The target was the 3-hydroxyacyl-[acyl-carrier-protein] dehydratase FabZ from Zymomonas mobilis subsp. mobilis.

Target sequence: MTETTEKVESIGPLDVKRVMAALPHRFPMLLVDRVETLIPGEKIVAIKAVTINEPFFTGHFPGNPIMPGVLIVEALAQAAGVLAIESLGLTGTGKLVYFMAINETKFRIPVEPGILLRLEVEFLQKRAKICKFKARALIEDKVAAETEFTAMIADPAN

Starting minibinder sequence: SPEIKSRLEFAKMAANGKGEPLITAILLNLLAEKAAEIVKESGNPSEEDEKRAEELKKISDDYAKKMREAYGAPDAELVYSVDGNTLNAELR

Predicted starting complex, target first:
């Protein structure tokens, strides 16, 4: 019996137009600027450029701009969505990724403007409709936040 | 309060944005809770700040309803907790 080893090729880099093809998210809540690397069924490395002109710095905080932690989680969720849609070949099918749970979230370092936030997401589990992910956001090589997602892939409810 | 005013303005942008529904619902609720906390702790808040906090609460409640409808789960409950630097959330 000969064993066949299937090699999964990385895809990338992907620009924001390819991200927009995979996700319904749009301005001002699209928080993935590009994908550096995507290994279908395994992981994604994406980038959010965090600038002083982000709308979420409005009032957060006067004189001390810090990206809200929940929006770091949003960016990670969008990267997970790209990974899921691209890995399952669902671009253009109308399927959506519905996040059902966010667990074990830790915020470690404040995210300030003027950096590239690296969004790293891996599959923990993938079954037909249910995907689980481990995710972290980094500033250079330091972990700024980490979390886990449970998501469902489904048609829009209406 | 500039803090309450700014939170309301961001909430309006987020509620009309194309963000992830579950996460946006959490964001809006946290903004509304913080505004309510500021008003409560003021002792003598302005009418403007009370009105803004109430508007934020309405934006949050309306969005949570929209989110549940988008999930096809109008009776679902969003359960989340923030404890120090941790967050957990789920739609039950």
């Amino acid at each position: 019996m000969t064993e066949t080893t299937e090699k999964v090729e990385s895809i990338g880099p992907l620009d924001v137009k390819r991200v927009m093809a995979a996700l319904p998210h749009r301005f001002p809540m699209l928080l993935v600027d590009r994908v550096e690397t995507l290994i279908p069924g395994e992981k994604i490395v994406a980038i959010k450029a965090v600038t002083i002109n982000e709308p979420f710095f409005t009032g957060h905080f006067p004189g001390n701009p810090i990206m809200p932690g929940v929006l770091i989680v949003e960016a990670l969720a969008q990267a997970a969505g790209v990974l899921a849609i691209e890995s399952l070949g669902l671009t253009g099918t109308g399927k959506l990724v519905y996040f059902m749970a966010i667990n074990e979230t830790k915020f470690r370092i404040p995210v300030e403007p003027g950096i590239l936030l690296r969004l790293e997401v891996e599959f923990l589990q993938k079954r037909a409709k249910i995907c689980k992910f481990k995710a972290r956001a980094l500033i250079e090589d330091k972990v700024a936040a980490e979390t886990e997602f449970t998501a469902m892939i489904a048609d829009p409810a209406n | 309060s500039p803090e309450i005013k700014s939170r309301l303005e961001f909430a309006k942008m987020a509620a009309n944005g194309k963000g992830e529904p579950l996460i946006t619902a959490i964001l809006l609720n946290l903004l509304a809770e913080k505004a309510a906390e500021i008003v409560k702790e003021s002792g003598n808040p302005s009418e403007e700040d009370e009105k803004r906090a109430e508007e934020l609460k309405k934006i949050s409640d309306d969005y949570a309803k929209k989110m549940r409808e988008a999930y096809g789960a109008p009776d679902a409950e969003l359960v989340y907790s923030v404890d120090g630097n941790t967050l957990n959330a789920e739609l039950r």

All structures and outcomes described here were computed, not measured.

Trial 1 made the change G19R in a binder loop, where the glycine lay at the fringe of target H25, M29 and E74. Predicted binding was weaker, and the starting design remained the running best. The arginine rested against target M29, but neighboring binder E20 lost its backbone hydrogen bond to target E74. The loop may have needed glycine's small size or backbone freedom.

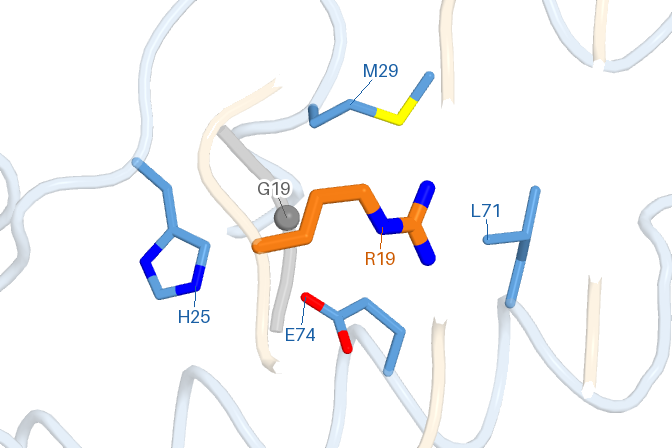
G19R, with the old residue in gray, the new side chain in orange, and target H25, M29, L71 and E74 in blue. Here and below, any dashes link polar atoms that lie close in one sampled model; the text counts only contacts that most of the models share.

Trial 2 introduced L22F in the binder's second helix, where leucine contacted target M100 and I102. The change was predicted to boost binding and joined the running best. Phenylalanine lay along target F99, M100 and A101, while binder K18 gained a backbone hydrogen bond to target H25 and binder N85 lost one to target F107. The broad aromatic ring probably covered this nonpolar stretch of strand better than leucine had.

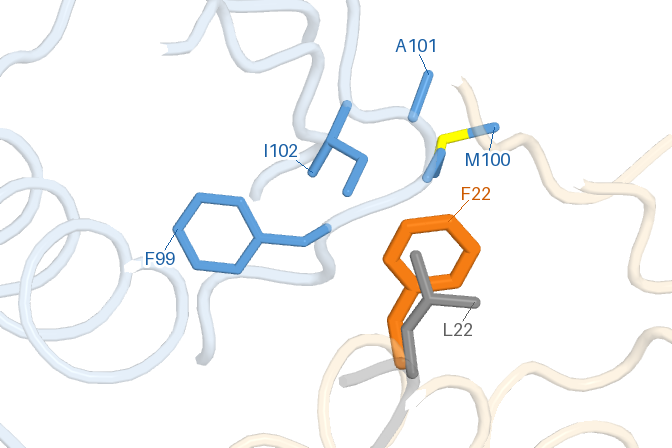
L22F beside target F99, M100, A101 and I102.

Trial 3 reversed a charge in the binder loop with K18E. The lysine had been linked to target H25 by a backbone hydrogen bond. Computed binding was essentially unchanged, so lysine stayed. Glutamate preserved that bond and also touched target R26, suggesting that the backbone mattered more here than the charge.

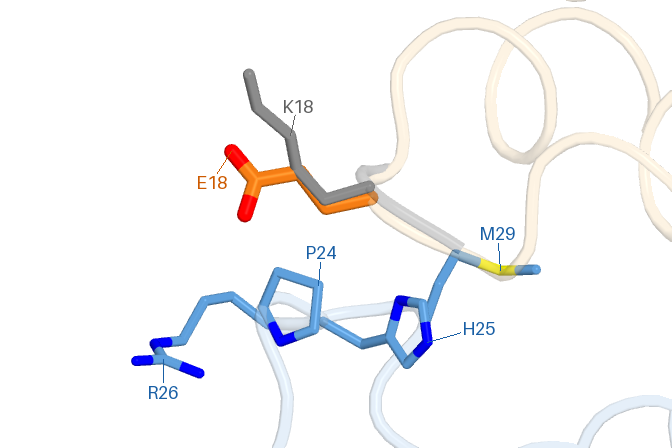
K18E near target P24, H25, R26 and M29.

Trial 4 tested M13L in the binder's first helix, where methionine leaned on target P28 and P55. The change was predicted to be tolerated but was not retained. The shorter leucine only grazed the prolines, though new contacts elsewhere, including binder A14 with target M29, may have compensated.

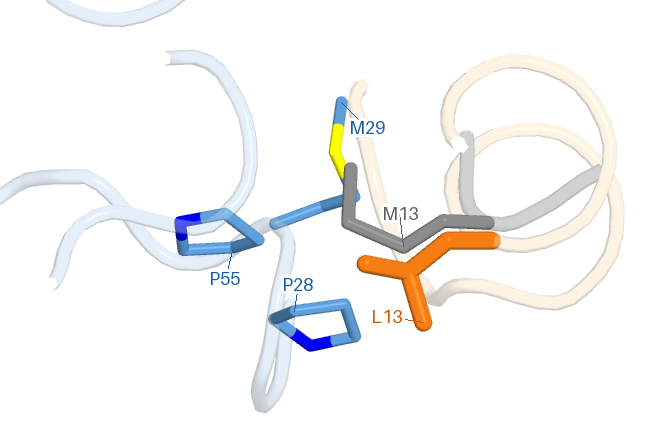
M13L with target P28, M29 and P55.

In trial 5, L27G removed a side chain of the binder's second helix that sat against target V70 and L71. Predicted binding stayed about level, and the running best kept its leucine. Glycine hardly reached target V70, while binder E20 gained a hydrogen bond to target H25. The contacts did not clearly explain why losing a hydrophobic side chain cost so little.

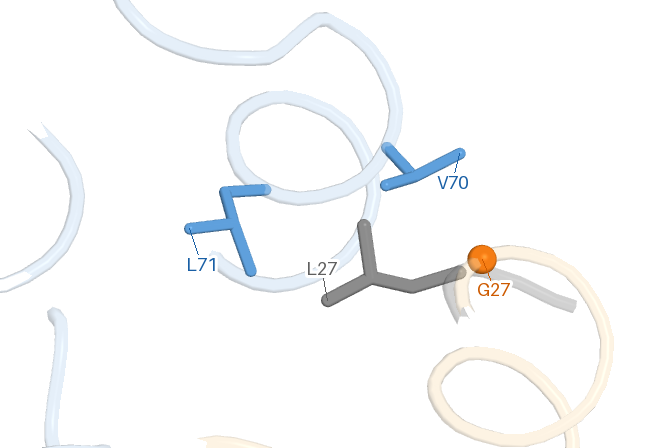
L27G opposite target V70 and L71.

Trial 6 placed L91N in the binder's second strand, where the leucine's backbone was hydrogen bonded to that of target M100. Computed binding went down sharply, and the change was discarded. Asparagine kept the same bond, so the contacts alone did not account for the drop. One possibility was that a polar amide was costly to bury beside this hydrophobic part of the target.

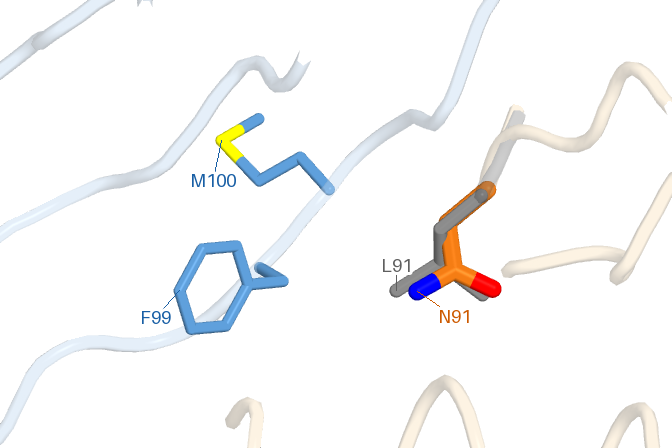
L91N next to target F99 and M100.

Trial 7 altered the adjacent binder residue with E90P, replacing a glutamate that touched target A101. This was predicted to be highly damaging, and the running best stood. Proline made no lasting contact with the target, and more distant interactions disappeared, including those of binder K18 and E20 with target H25. Proline restricts the backbone and lacks an amide hydrogen, so it probably distorted the strand and shifted the binder.

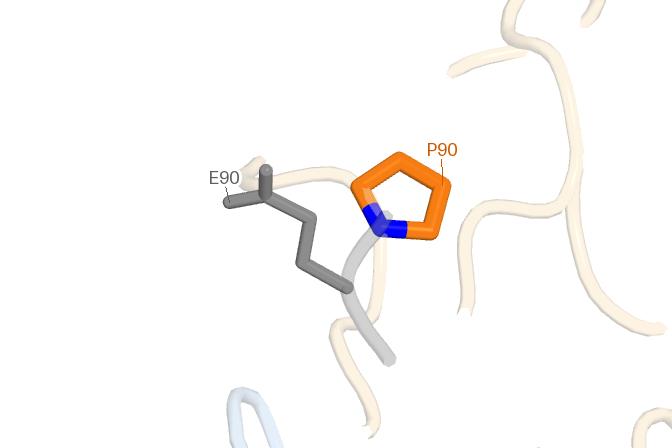
E90P, with the old binder laid onto the new pose and no target residue close enough to be drawn.

Trial 8 made the change S6N in the binder's first helix, where serine met target G59. Predicted binding was much the same, and serine remained. Asparagine reached target T58 as well as G59, but the extra contact with this loop apparently added little.

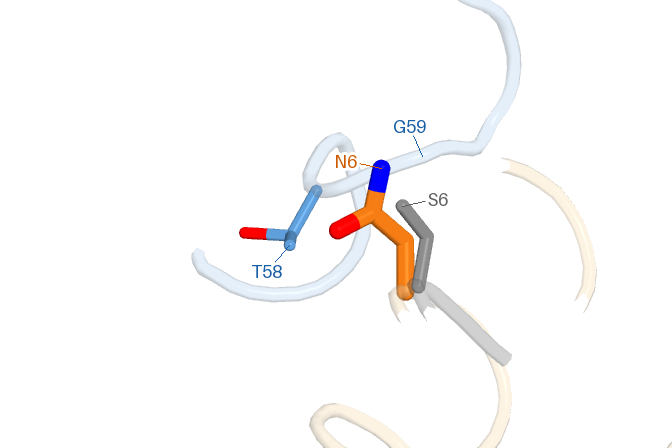
S6N beside target T58 and G59.

Trial 9 combined G19R + N85Q in two binder loops. The glycine had skirted target H25, M29 and E74, and the asparagine had brushed target T105, K106 and F107. Predicted binding was far weaker, and neither change was kept. Glutamine formed a backbone hydrogen bond with target F107 and arginine contacted target H25, but binder K18 and E20 lost their backbone bonds to target H25 and E74, respectively. Arginine had probably disturbed its loop again, although the effect of N85Q alone was unknown.

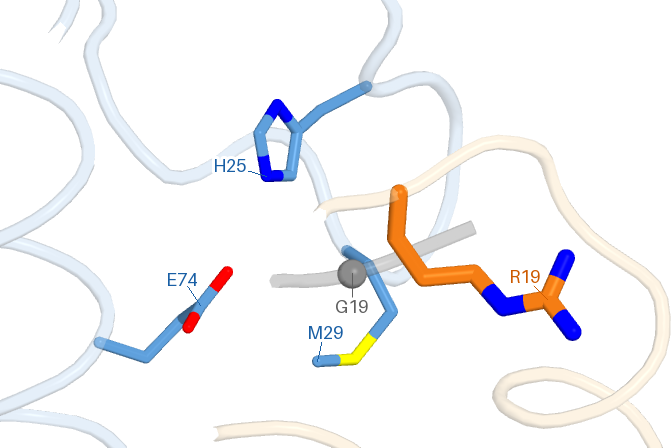
G19R, from the pair G19R + N85Q, near target H25, M29 and E74.

Trial 10 tested E90L, again replacing the binder glutamate next to target A101. Computed binding scarcely moved, and the running best was unchanged. Leucine made only glancing contact with target M100 and A101. Together with the proline result, this suggested that the position needed a backbone suited to a strand more than it needed glutamate's charge.

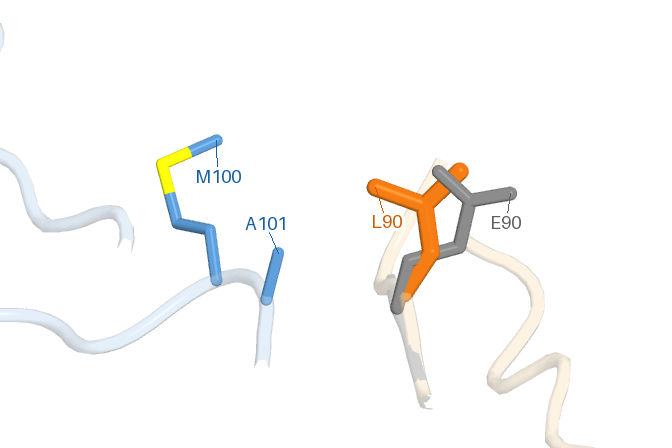
E90L alongside target M100 and A101.

Trial 11 introduced E9K in the binder's first helix, at a glutamate with no persistent target contact. The charge reversal was predicted to be tolerated, without enough benefit to be adopted. Lysine reached target T58, and binder T24 gained a hydrogen bond to target E74. The position probably lay too near the rim of the interface for its charge to matter much.

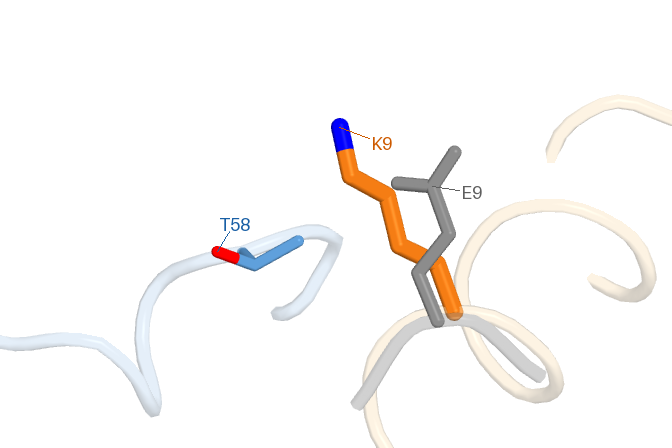
E9K near target T58.

Trial 12 paired Y71L + T86Q. The tyrosine, in the binder's third helix, lay against target Y98 and F99 and hydrogen bonded to the F99 backbone; the threonine, in the second strand, contacted target E104. The pair was predicted to diminish binding and was dropped. Leucine retained only the contact with target Y98, glutamine just brushed target T105 and K106, and binder E20 came close to the like-charged target E74. Losing tyrosine's ring and hydroxyl was a plausible cause, but neither change was tested separately.

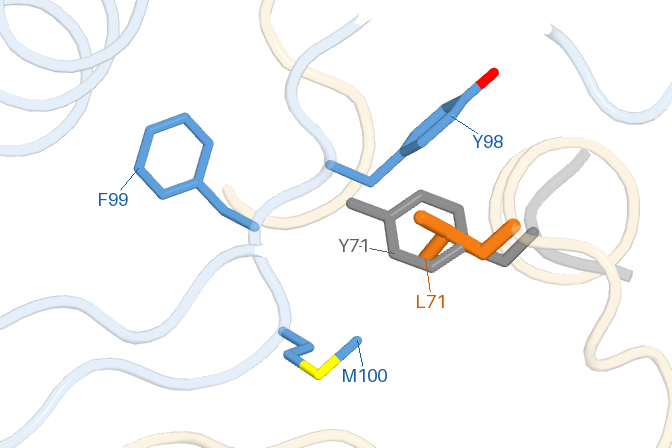
Y71L, from the pair Y71L + T86Q, with target Y98, F99 and M100.

In trial 13, S6G removed the binder serine side chain that touched target G59. Computed binding went up, and the running best now carried L22F + S6G. Glycine itself made little contact with target T58 and G59, but binder P2 and E3 reached target P62, and binder E9 met target T58. Removing the side chain may have let the start of the helix settle closer to the target loop, which the larger asparagine would not have encouraged.

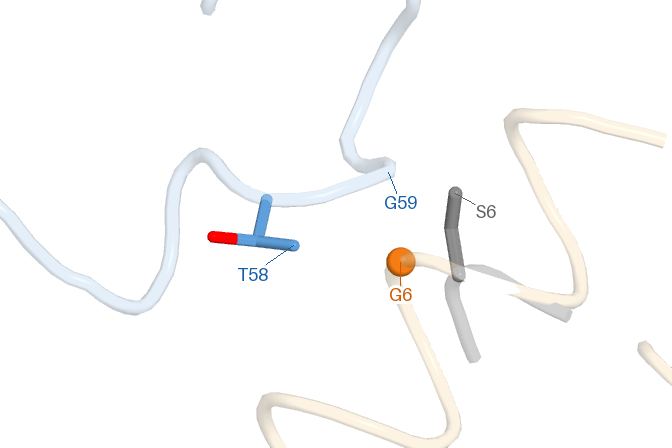
S6G beside target T58 and G59.

Trial 14 tested G19L + A89I. In the running best, the loop glycine made a backbone hydrogen bond to target H25, while the strand alanine nestled against target I102 and paired with its backbone. Predicted binding was much weaker, so both changes were rejected. Isoleucine kept the backbone bond but lost the packing against target I102. Leucine contacted target M29, and the backbone bonds from binder positions 18 and 19 to target H25 vanished. This again fitted a need for glycine in the loop, though the bulkier strand residue could also have contributed.

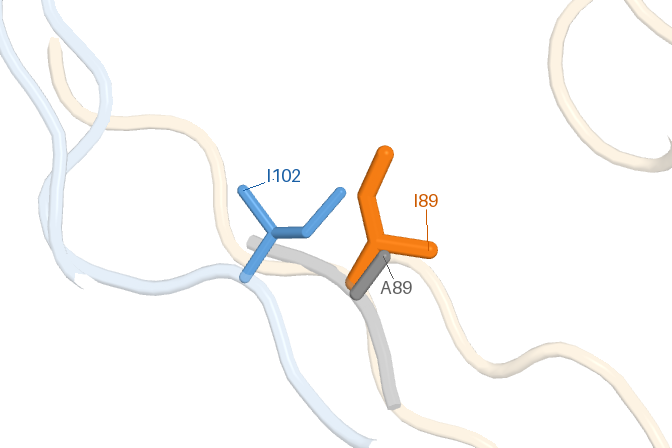
A89I, from the pair G19L + A89I, next to target I102.

Trial 15 made the changes T86R + N88I in the binder's second strand, where threonine touched target E104 and asparagine hydrogen bonded to its backbone. Computed binding went down, leaving the running best as it was. Arginine sat near the positively charged target K106, while isoleucine lost the hydrogen bond and only skimmed target I102. Charge repulsion, the missing bond, or both may have been responsible.

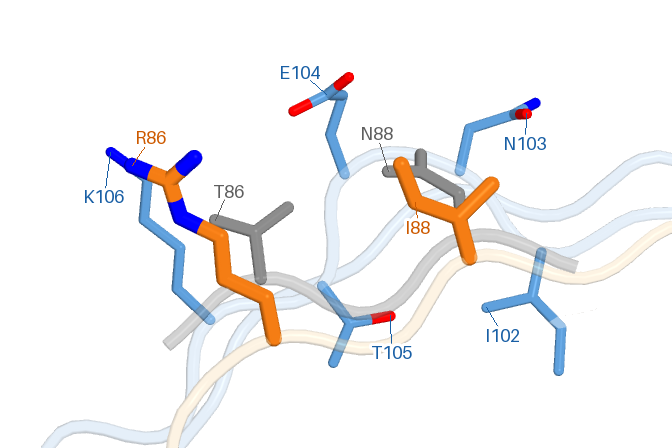
T86R + N88I along target I102, N103, E104, T105 and K106.

Trial 16 combined F10L + A89V. The phenylalanine, in the binder's first helix, contacted target M29, P55, F56 and L71, and the alanine lay against target I102 with their backbones hydrogen bonded. The pair was predicted to be advantageous and entered the running best. Leucine contacted target F56, H60 and P68, and valine, unlike isoleucine earlier, preserved both interactions with target I102. Binder M13 gained contacts with target P28, M29 and F56, although binder P2 and E3 left target P62. The smaller leucine may have let the helix reseat, and valine may have filled its space better, but the gain could not be assigned to either alone.

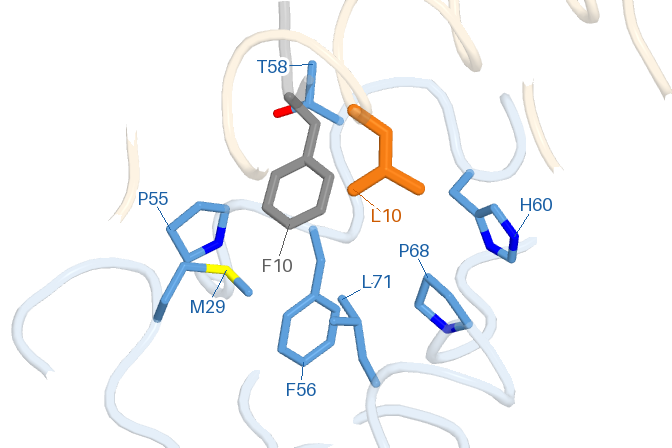
F10L, from the pair F10L + A89V, among target M29, P55, F56, H60, P68 and L71.

The best design overall carried S6G + F10L + L22F + A89V. Its predicted binding was far stronger than that of the starting design, and its interface was modelled with confidence.

Final sequence: SPEIKGRLELAKMAANGKGEPFITAILLNLLAEKAAEIVKESGNPSEEDEKRAEELKKISDDYAKKMREAYGAPDAELVYSVDGNTLNVELR

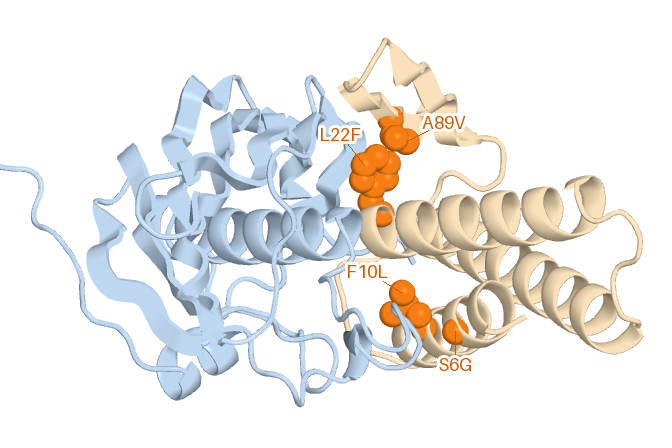
The whole final complex, with the target in pale blue, the binder in pale orange, and S6G + F10L + L22F + A89V as orange spheres.

The predictions favored a binder strand whose L87, V89 and L91 paired with the backbone of target T105, I102 and M100. That strand did best with hydrophobic leucine at 91 and a compact nonpolar residue at 89; less directly, the results supported keeping polar T86 and N88. Nearby, they favored aromatic side chains over target Y98 to A101: phenylalanine at binder position 22 and, probably, a hydrogen-bonding tyrosine at 71. The first helix fared best with glycine at 6 and nonpolar L10 and M13 around target F56. The following loop did best with glycine at 19, between the backbone bonds to target H25 and E74.

Binder positions 9, 18 and 27 accepted the substitutions tried, as did position 90 with leucine. The predictions argued most clearly against a bulky residue at binder position 19, proline at 90 and a polar amide at 91, and more tentatively against isoleucine at 89 or a positive charge at 86 beside target K106.